# Designing a minibinder against a bacterial protein tyrosine phosphatase

The target is a bacterial protein tyrosine phosphatase, an enzyme that removes phosphate from tyrosine.

Target sequence: MAERVRPRVLFLCTHNAGRSQMAMGYFAHLAGDRASVFSGGSEPAAQVNPAAVAAMAEVGIDIAHARPRRWTDAIVEAADVVVSMGCGDTCPYFPGKRYENWDLADPAGLGVDAVRPIRDDIERRVRVLLAELGLSPASG

The site spans a strand (Ser36 to Phe38), helical patches (Met24 to His29 and Ala74 to Ala78), and loops bearing Asp62, His65, Arg67 and Arg69. The binder has 84 residues and presents both strands and helices.

Starting binder: MSEEEKERIIERAKEELKRYLEENGSVEYFNEEFTEYYEENPEDYKILEMRTLDLGNGVFANVLLVRDKEGKLYIVLESIMRRR

A model of the two together, with the target as the first chain:
Amino acid sequence: MAERVRPRVLFLCTHNAGRSQMAMGYFAHLAGDRASVFSGGSEPAAQVNPAAVAAMAEVGIDIAHARPRRWTDAIVEAADVVVSMGCGDTCPYFPGKRYENWDLADPAGLGVDAVRPIRDDIERRVRVLLAELGLSPASG
Amino acid sequence: MSEEEKERIIERAKEELKRYLEENGSVEYFNEEFTEYYEENPEDYKILEMRTLDLGNGVFANVLLVRDKEGKLYIVLESIMRRR
């Protein structure tokens, strides 16, 4: 498991526009700078999903300026924990890292009503991960 | 490179980002030219550090500390997050 003072957590999905952006936003919201949290996609979209932006704004988290990015082997290798959400088959494996796959619905093309349950599932999983890393929310 | 050296460099970057935020109202364009070049050529660099920095006022910045093949160091502004 990660032994550094600030674990490095990486959230990946296909487009880096919905699931991984929401996960990164929630993780940073709850952990602050006690961890490093990044995200990426295998096929990044041109922009963050507007329904995800709206859904996250409802809970006080602003991802409107997020810029979808392709993950690289280098950033995966640098991370301590890698969580994939629908793109894990293309993610390179490096020994000694914690790999997770979260089976989450794809928010692409959905309205905000359909994105809310995805957002809430992400919150639950992020809170579990934080607890497992010893990073219980300070601002809960 | 020692952890102390990395930490010193990251703290300097954090102070520069805080000043940039104060002066410009956002960090969106901080070091934009190099960040775009890095994104197009990531294989030319080694990542030495990945850090989420609390800039105050609910603004967080994700930075990478990277080294090129000649040993020169750079800060990449990878993404921005806000907390309300």

Every structure and outcome here is computed, so each verdict is a prediction that no assay has checked. Each variant carries swaps made in the best binder so far, which we call the working design.

## R51L, F60Y, L64V and M81F

How does this variant bind compared with the starting design? It is predicted to bind far more weakly, with no reliable placement on the target.

Before the swaps, the binder's Arg51 lies against the target's Arg6, Phe60 against Gly32, Leu64 against Phe38 and Ile75, and Met81 against Met24 and Ala28. Shortening the leucine or stiffening the methionine could spoil the fit, but we cannot single out a culprit.

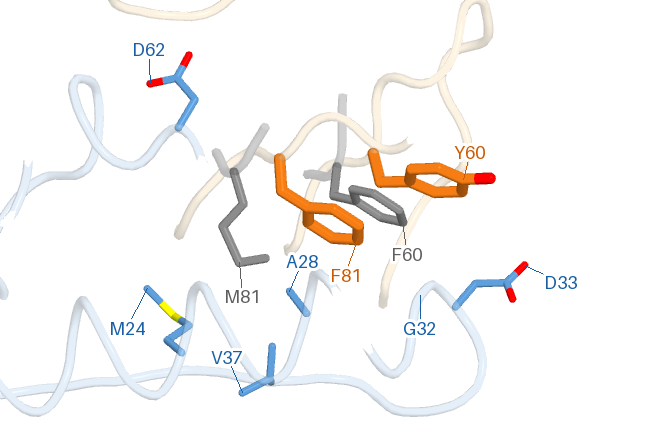
M81F and F60Y near the target's Met24, Ala28 and Gly32, with old side chains gray, new ones orange and target residues blue. In every panel, a dashed line is a polar contact in that particular model; the text follows the consensus of the predictions, so the two can differ.

## L48Y and E49K

Is binding worse or better with this pair? Far worse, by prediction, and the complex becomes uncertain.

The binder's Glu49 forms a salt bridge with the target's Arg8, which Leu48 only grazes. Lysine would put like charges together, though the bulkier tyrosine may also matter.

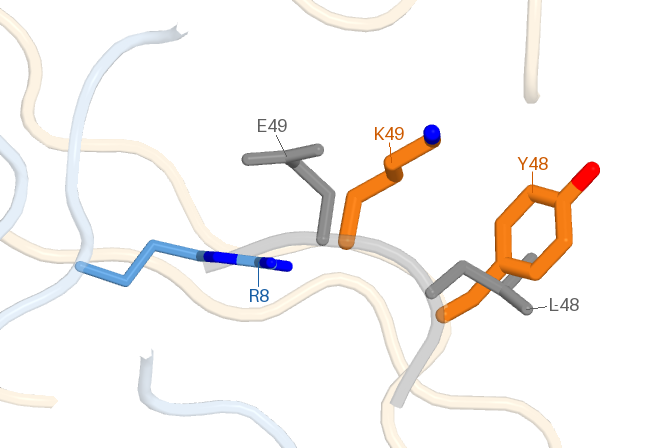
E49K and L48Y beside the target's Arg8.

## F60I and N62P

What should we expect from these two strand swaps? Probably improved binding, and this becomes the working design.

Ile60 brushes the target's Ala28, whereas phenylalanine rested on Gly32. Pro62 stays against the target's Phe38 but loses asparagine's hydrogen bond to the Val37 backbone. The binder's Glu28 and Ile80 newly reach the target's His65, so the gain may reflect a resettled interface.

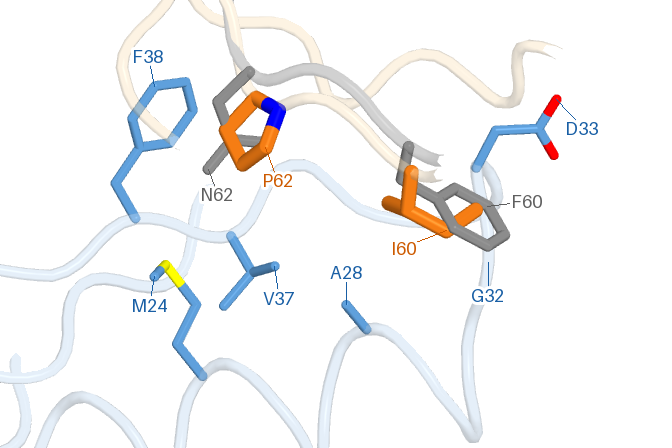
N62P and F60I near the target's Ala28, Gly32, Val37 and Phe38.

## E39Y

How does the E39Y variant compare? It is modelled to bind more tightly, so we keep it.

Tyrosine in this helix gives up glutamate's salt bridge with the target's Arg69 but still lies against it, and aromatic rings suit arginine's flat, charged tip. The binder's Glu36 now bridges to both Arg67 and Arg69, plausibly taking over the charge pairing.

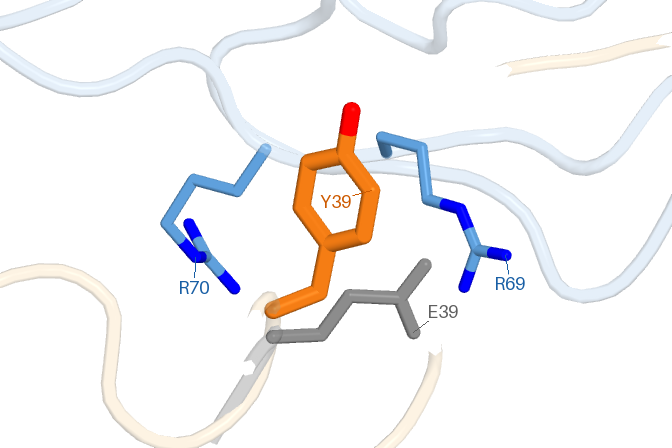
E39Y beside the target's Arg69 and Arg70.

## E36D and R84F

Do these swaps weaken or strengthen binding? Neither; the prediction is about unchanged, and the working design stays.

The shorter Asp36 preserves the bridges to the target's arginines. At the binder's tail, Phe84 spreads over the target's Ala57 and Gly60 to Asp62, keeping the backbone hydrogen bond to Gly60. The extra contact brings no evident net benefit.

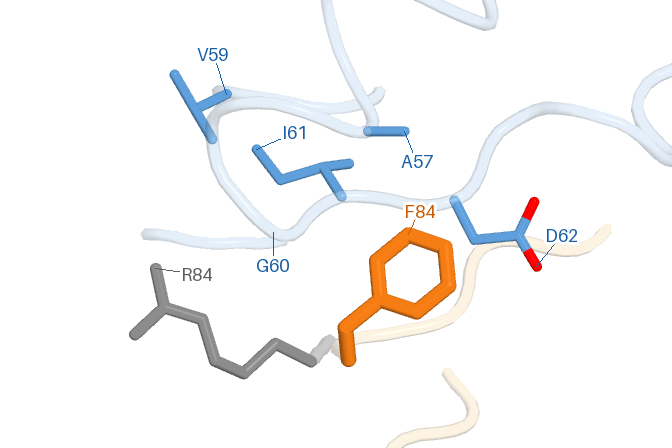
R84F near the target's Ala57, Gly60, Ile61 and Asp62.

## K14A, P42Y, L48T and L64F

What outcome is expected here? Probably much diminished binding.

Ala14 loses lysine's faint touch on the target's Asp33. Otherwise the partners persist: Thr72 for Tyr42, Arg8 marginally for Thr48, and Phe38 and Ile75 for Phe64. The binder's Ile47, however, leaves the target's Ile75. Crowding by the new ring at 64 is one possible explanation.

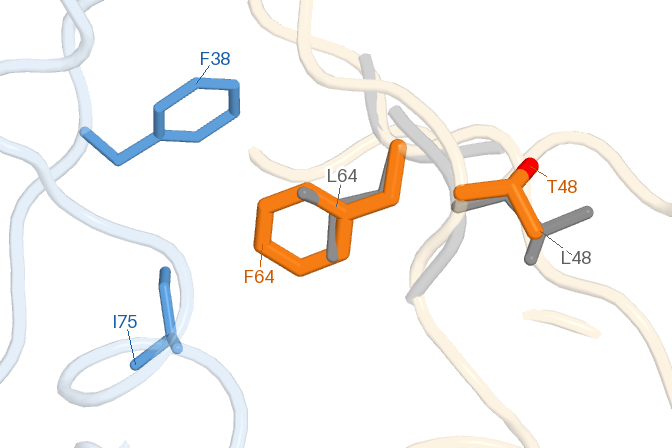
L64F and L48T with the target's Phe38 and Ile75.

## K14Q, E49Q, T52N and R83H

How does this variant measure up to the working design? It is predicted to bind about equally, and is not adopted.

Gln14 makes no lasting contact, and Gln49 loses the bridge to the target's Arg8. Asn52 extends threonine's hydrogen bonding from the Val37 backbone to those of Gly32 and Ala35, while His83 hydrogen-bonds to the target's His29. Gains may offset losses, but the Arg8 bridge appears dispensable in this company.

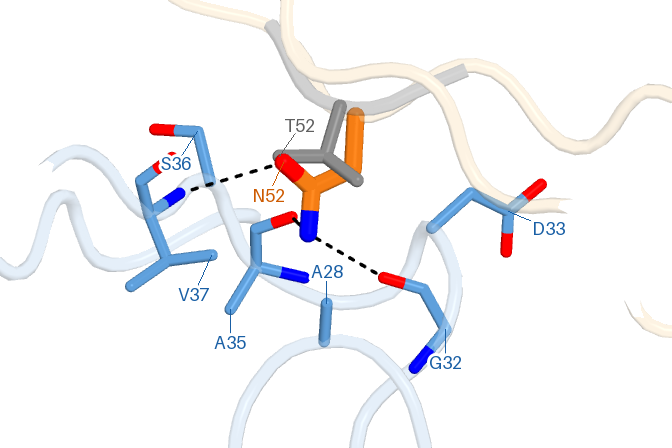
T52N near the target's Gly32, Ala35, Ser36 and Val37.

## E28D and E36A

Is binding worse or better with these smaller side chains? Neither, in the model, so we carry nothing forward.

Asp28 keeps the hydrogen bond to the target's His65 and adds a backbone-mediated one with Arg67. Ala36 forfeits its salt bridges, while the binder's Tyr39 gains contact with the target's Thr72 and Ile75, perhaps compensating.

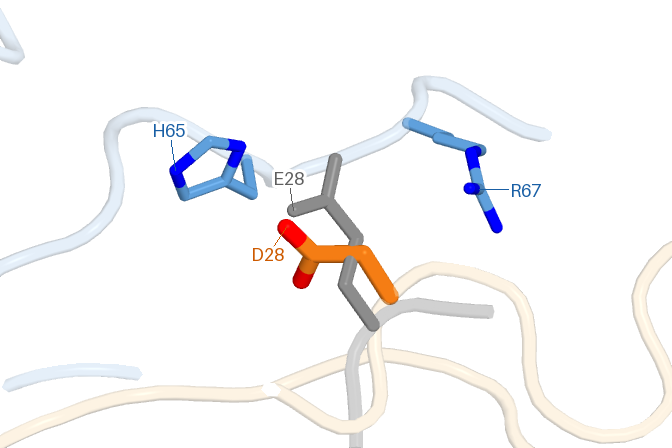
E28D beside the target's His65 and Arg67.

## E28L, E36N, P62A and M81Y

What do we expect of these four? Probably diminished binding.

Leucine at 28 cannot hydrogen-bond through its side chain and leaves the target's His65. Asn36 loses the arginine bridges, and the binder's Glu32 loses its own with Arg67. Ala62 still meets the target's Phe38, while Tyr81 keeps Ala28 but loses Met24. The accumulated losses may be too much to absorb.

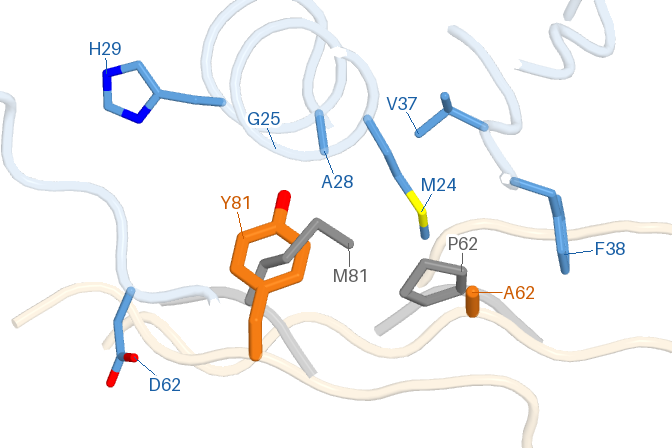
M81Y and P62A near the target's Met24, Ala28 and Phe38.

## T35W

How does the T35W variant bind? More weakly than the working design, by prediction.

Threonine scarcely reaches the target's Arg69, whereas tryptophan lies against it. The binder's Tyr38 gains a hydrogen bond to the target's Thr72, but Glu36 loses its bridges and Pro42 leaves Thr72. The large ring seems to shift the helix unfavorably.

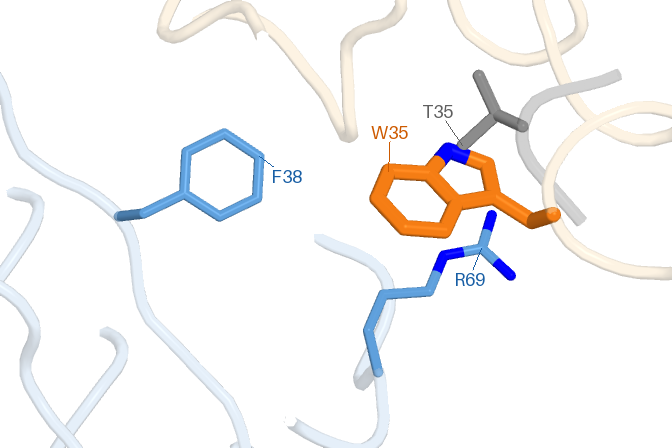
T35W near the target's Phe38 and Arg69, with the old binder laid onto the new pose.

## T52Y, P62I, V63F and E78Q

Do these strand swaps hurt or help? The predicted binding is far worse, with no trustworthy docking arrangement.

Previously, the binder's Thr52 hydrogen-bonds to the target's Val37 backbone, Pro62 and Glu78 rest on Phe38, and Val63 skims it. Larger side chains might obstruct this close approach, but we have no dependable structure to check.

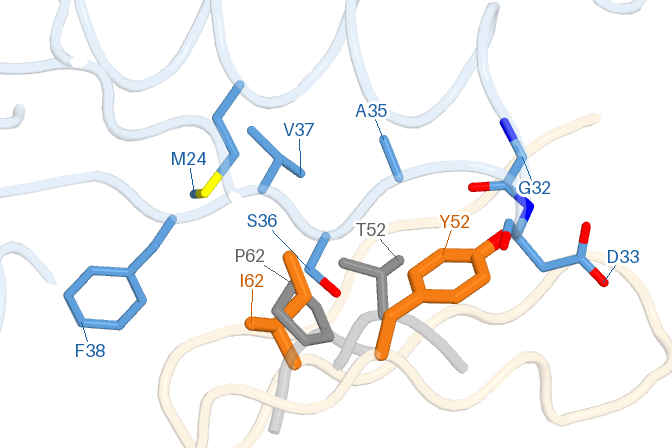
T52Y and P62I near the target's Ser36, Val37 and Phe38.

## A13V, P62N, R67E and R83Y

What is the expected result of this combination? Probably improved binding, and all four swaps enter the working design.

Asn62 restores the hydrogen bond to the target's Val37, suggesting proline is not needed for the earlier gain. Tyr83 goes beyond arginine's packing on the target's His29, bonding to the Gly25 and His29 backbones and touching Ala28 and Ile61. Binder positions 13 and 67 make no lasting contact before or after, so 62 and 83 are the likelier contributors.

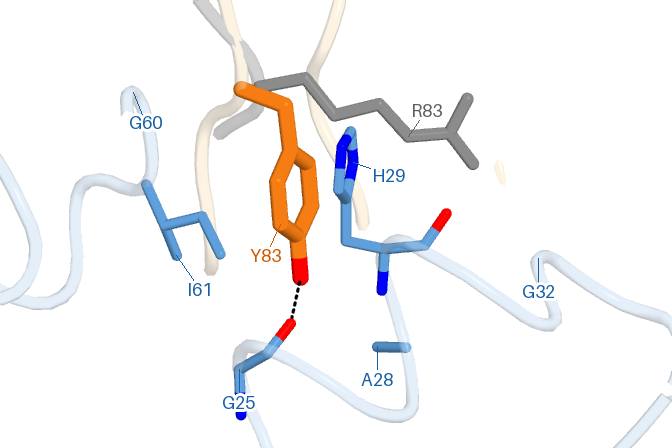
R83Y near the target's Gly25, Ala28, His29 and Ile61.

## I47V and Y83H

How does this variant compare with the new working design? It is modelled to bind more weakly.

The smaller Val47 still touches the target's Ala74 and Ile75. His83 bonds to the target's His29 but lacks tyrosine's backbone hydrogen bonds and wider packing. Shorter reach at either position could be responsible.

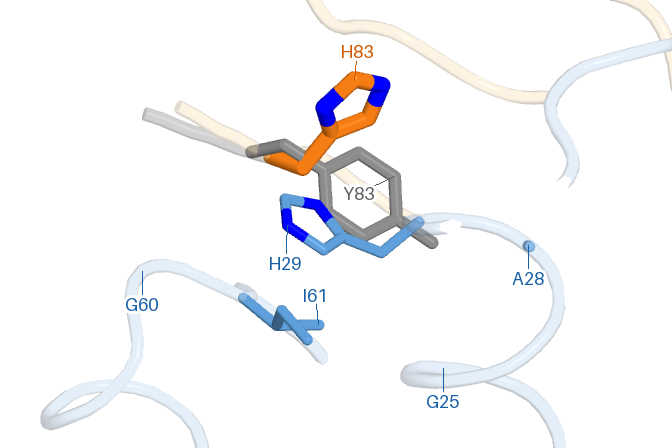
Y83H near the target's Gly25, Ala28 and His29.

## V63M and Y83R

Is binding worse or better with this pair? Better, by prediction, and we adopt both.

Met63, like valine, only skims the target's Phe38. The restored Arg83 touches fewer residues than tyrosine but hydrogen-bonds to both the backbone and side chain of the target's His29. New salt bridges join the binder's Lys14 to Asp33 and Glu78 to Arg69. These may help, though neither swap is tested alone.

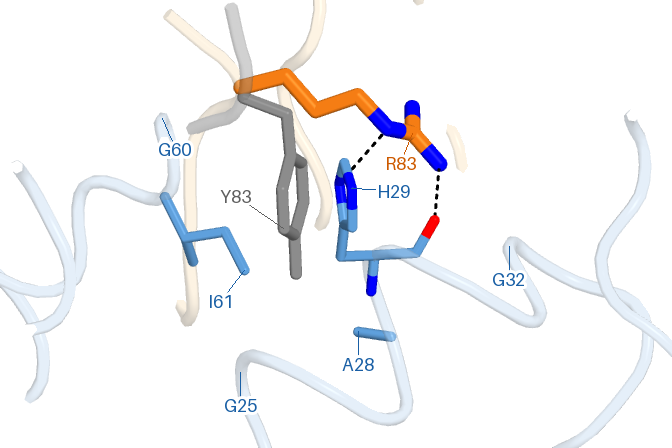
Y83R near the target's Gly25, Ala28 and His29.

## T35W

What should T35W do in the present working design? Probably diminish binding.

Tryptophan again turns threonine's glancing contact into packing on the target's Arg69, and the binder's Glu32 gains a bridge there. But Glu36 loses its bridges and Tyr39 leaves Arg69, suggesting that the ring displaces more useful partners.

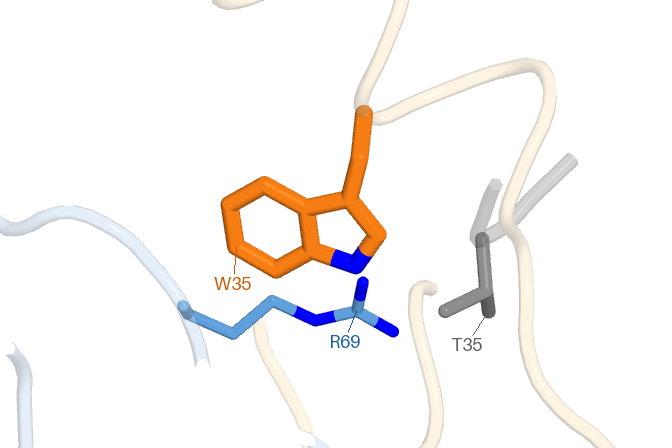
T35W beside the target's Arg69, with the old binder laid onto the new pose.

## M50L and M63I

How does this variant bind by comparison? Far more weakly, according to the prediction.

Leu50 keeps methionine's backbone bond to the target's Ser36 and its packing on Phe38 and Ala78, but trades Ile75 for Arg8. Ile63 remains at the fringe of Phe38. The new bridges from the binder's Lys14 and Glu78 disappear. Branched side chains may fit less well than flexible methionine, though the contacts do not fully explain so large a drop.

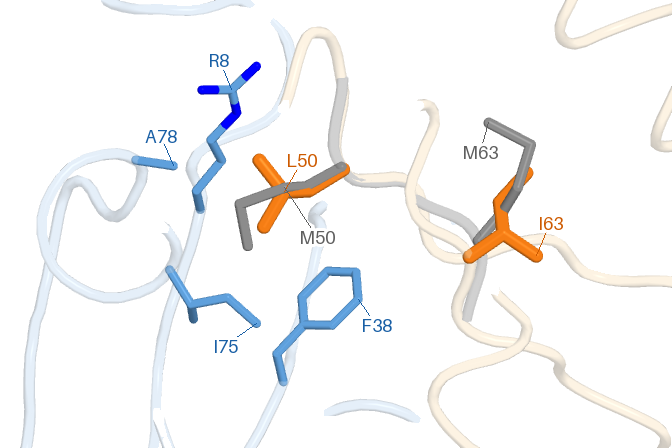
M50L and M63I near the target's Arg8, Phe38, Ile75 and Ala78.

## The final design

The best binder is the one produced by V63M and Y83R. It differs from the start by A13V, E39Y, F60I, V63M and R67E, and is predicted to bind far better, with a confidently modelled interface.

Final binder: MSEEEKERIIERVKEELKRYLEENGSVEYFNEEFTEYYYENPEDYKILEMRTLDLGNGVIANMLLVEDKEGKLYIVLESIMRRR

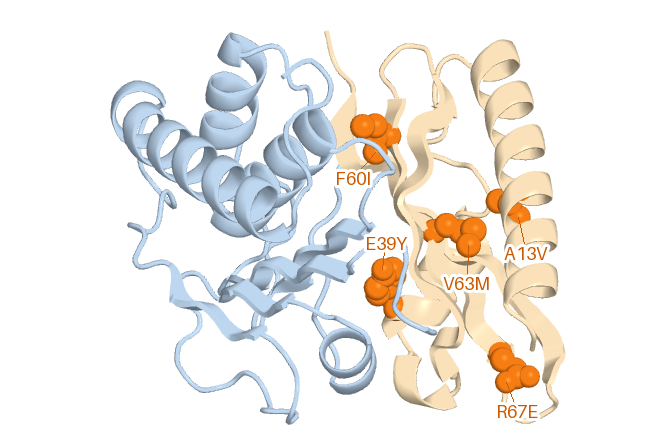
The whole final complex, with the target pale blue, the binder pale orange and side chains that differ from the start as orange spheres.

## What this target wants

The predictions favor a nonpolar center, with the binder's Ile47, Met50 and Leu64 covering the target's Phe38, Ala74, Ile75 and Ala78. Beside it, small polar side chains at 52 and 62 bond to the Val37 backbone, while Ile60, Ile80 and Met81 cover the helix bearing Met24 and Ala28.

Around the edge, they favor tyrosine at 39 against the target's Arg69, acids at 32, 36 and 78 facing Arg67 and Arg69, and an acid at 28 for His65. Position 83 suits a long hydrogen-bond donor reaching His29, and the tail's backbone pairs with the target's Gly60 and Asp62.

The clearest thing to avoid is tryptophan at 35. Lysine at 49, leucine at 50, resizing Leu64 and aromatic rings at 81 also warrant caution, although each appears only alongside other swaps. Extra contact alone does not ensure better predicted binding, so judge each swap by what its neighbors gain and lose as well.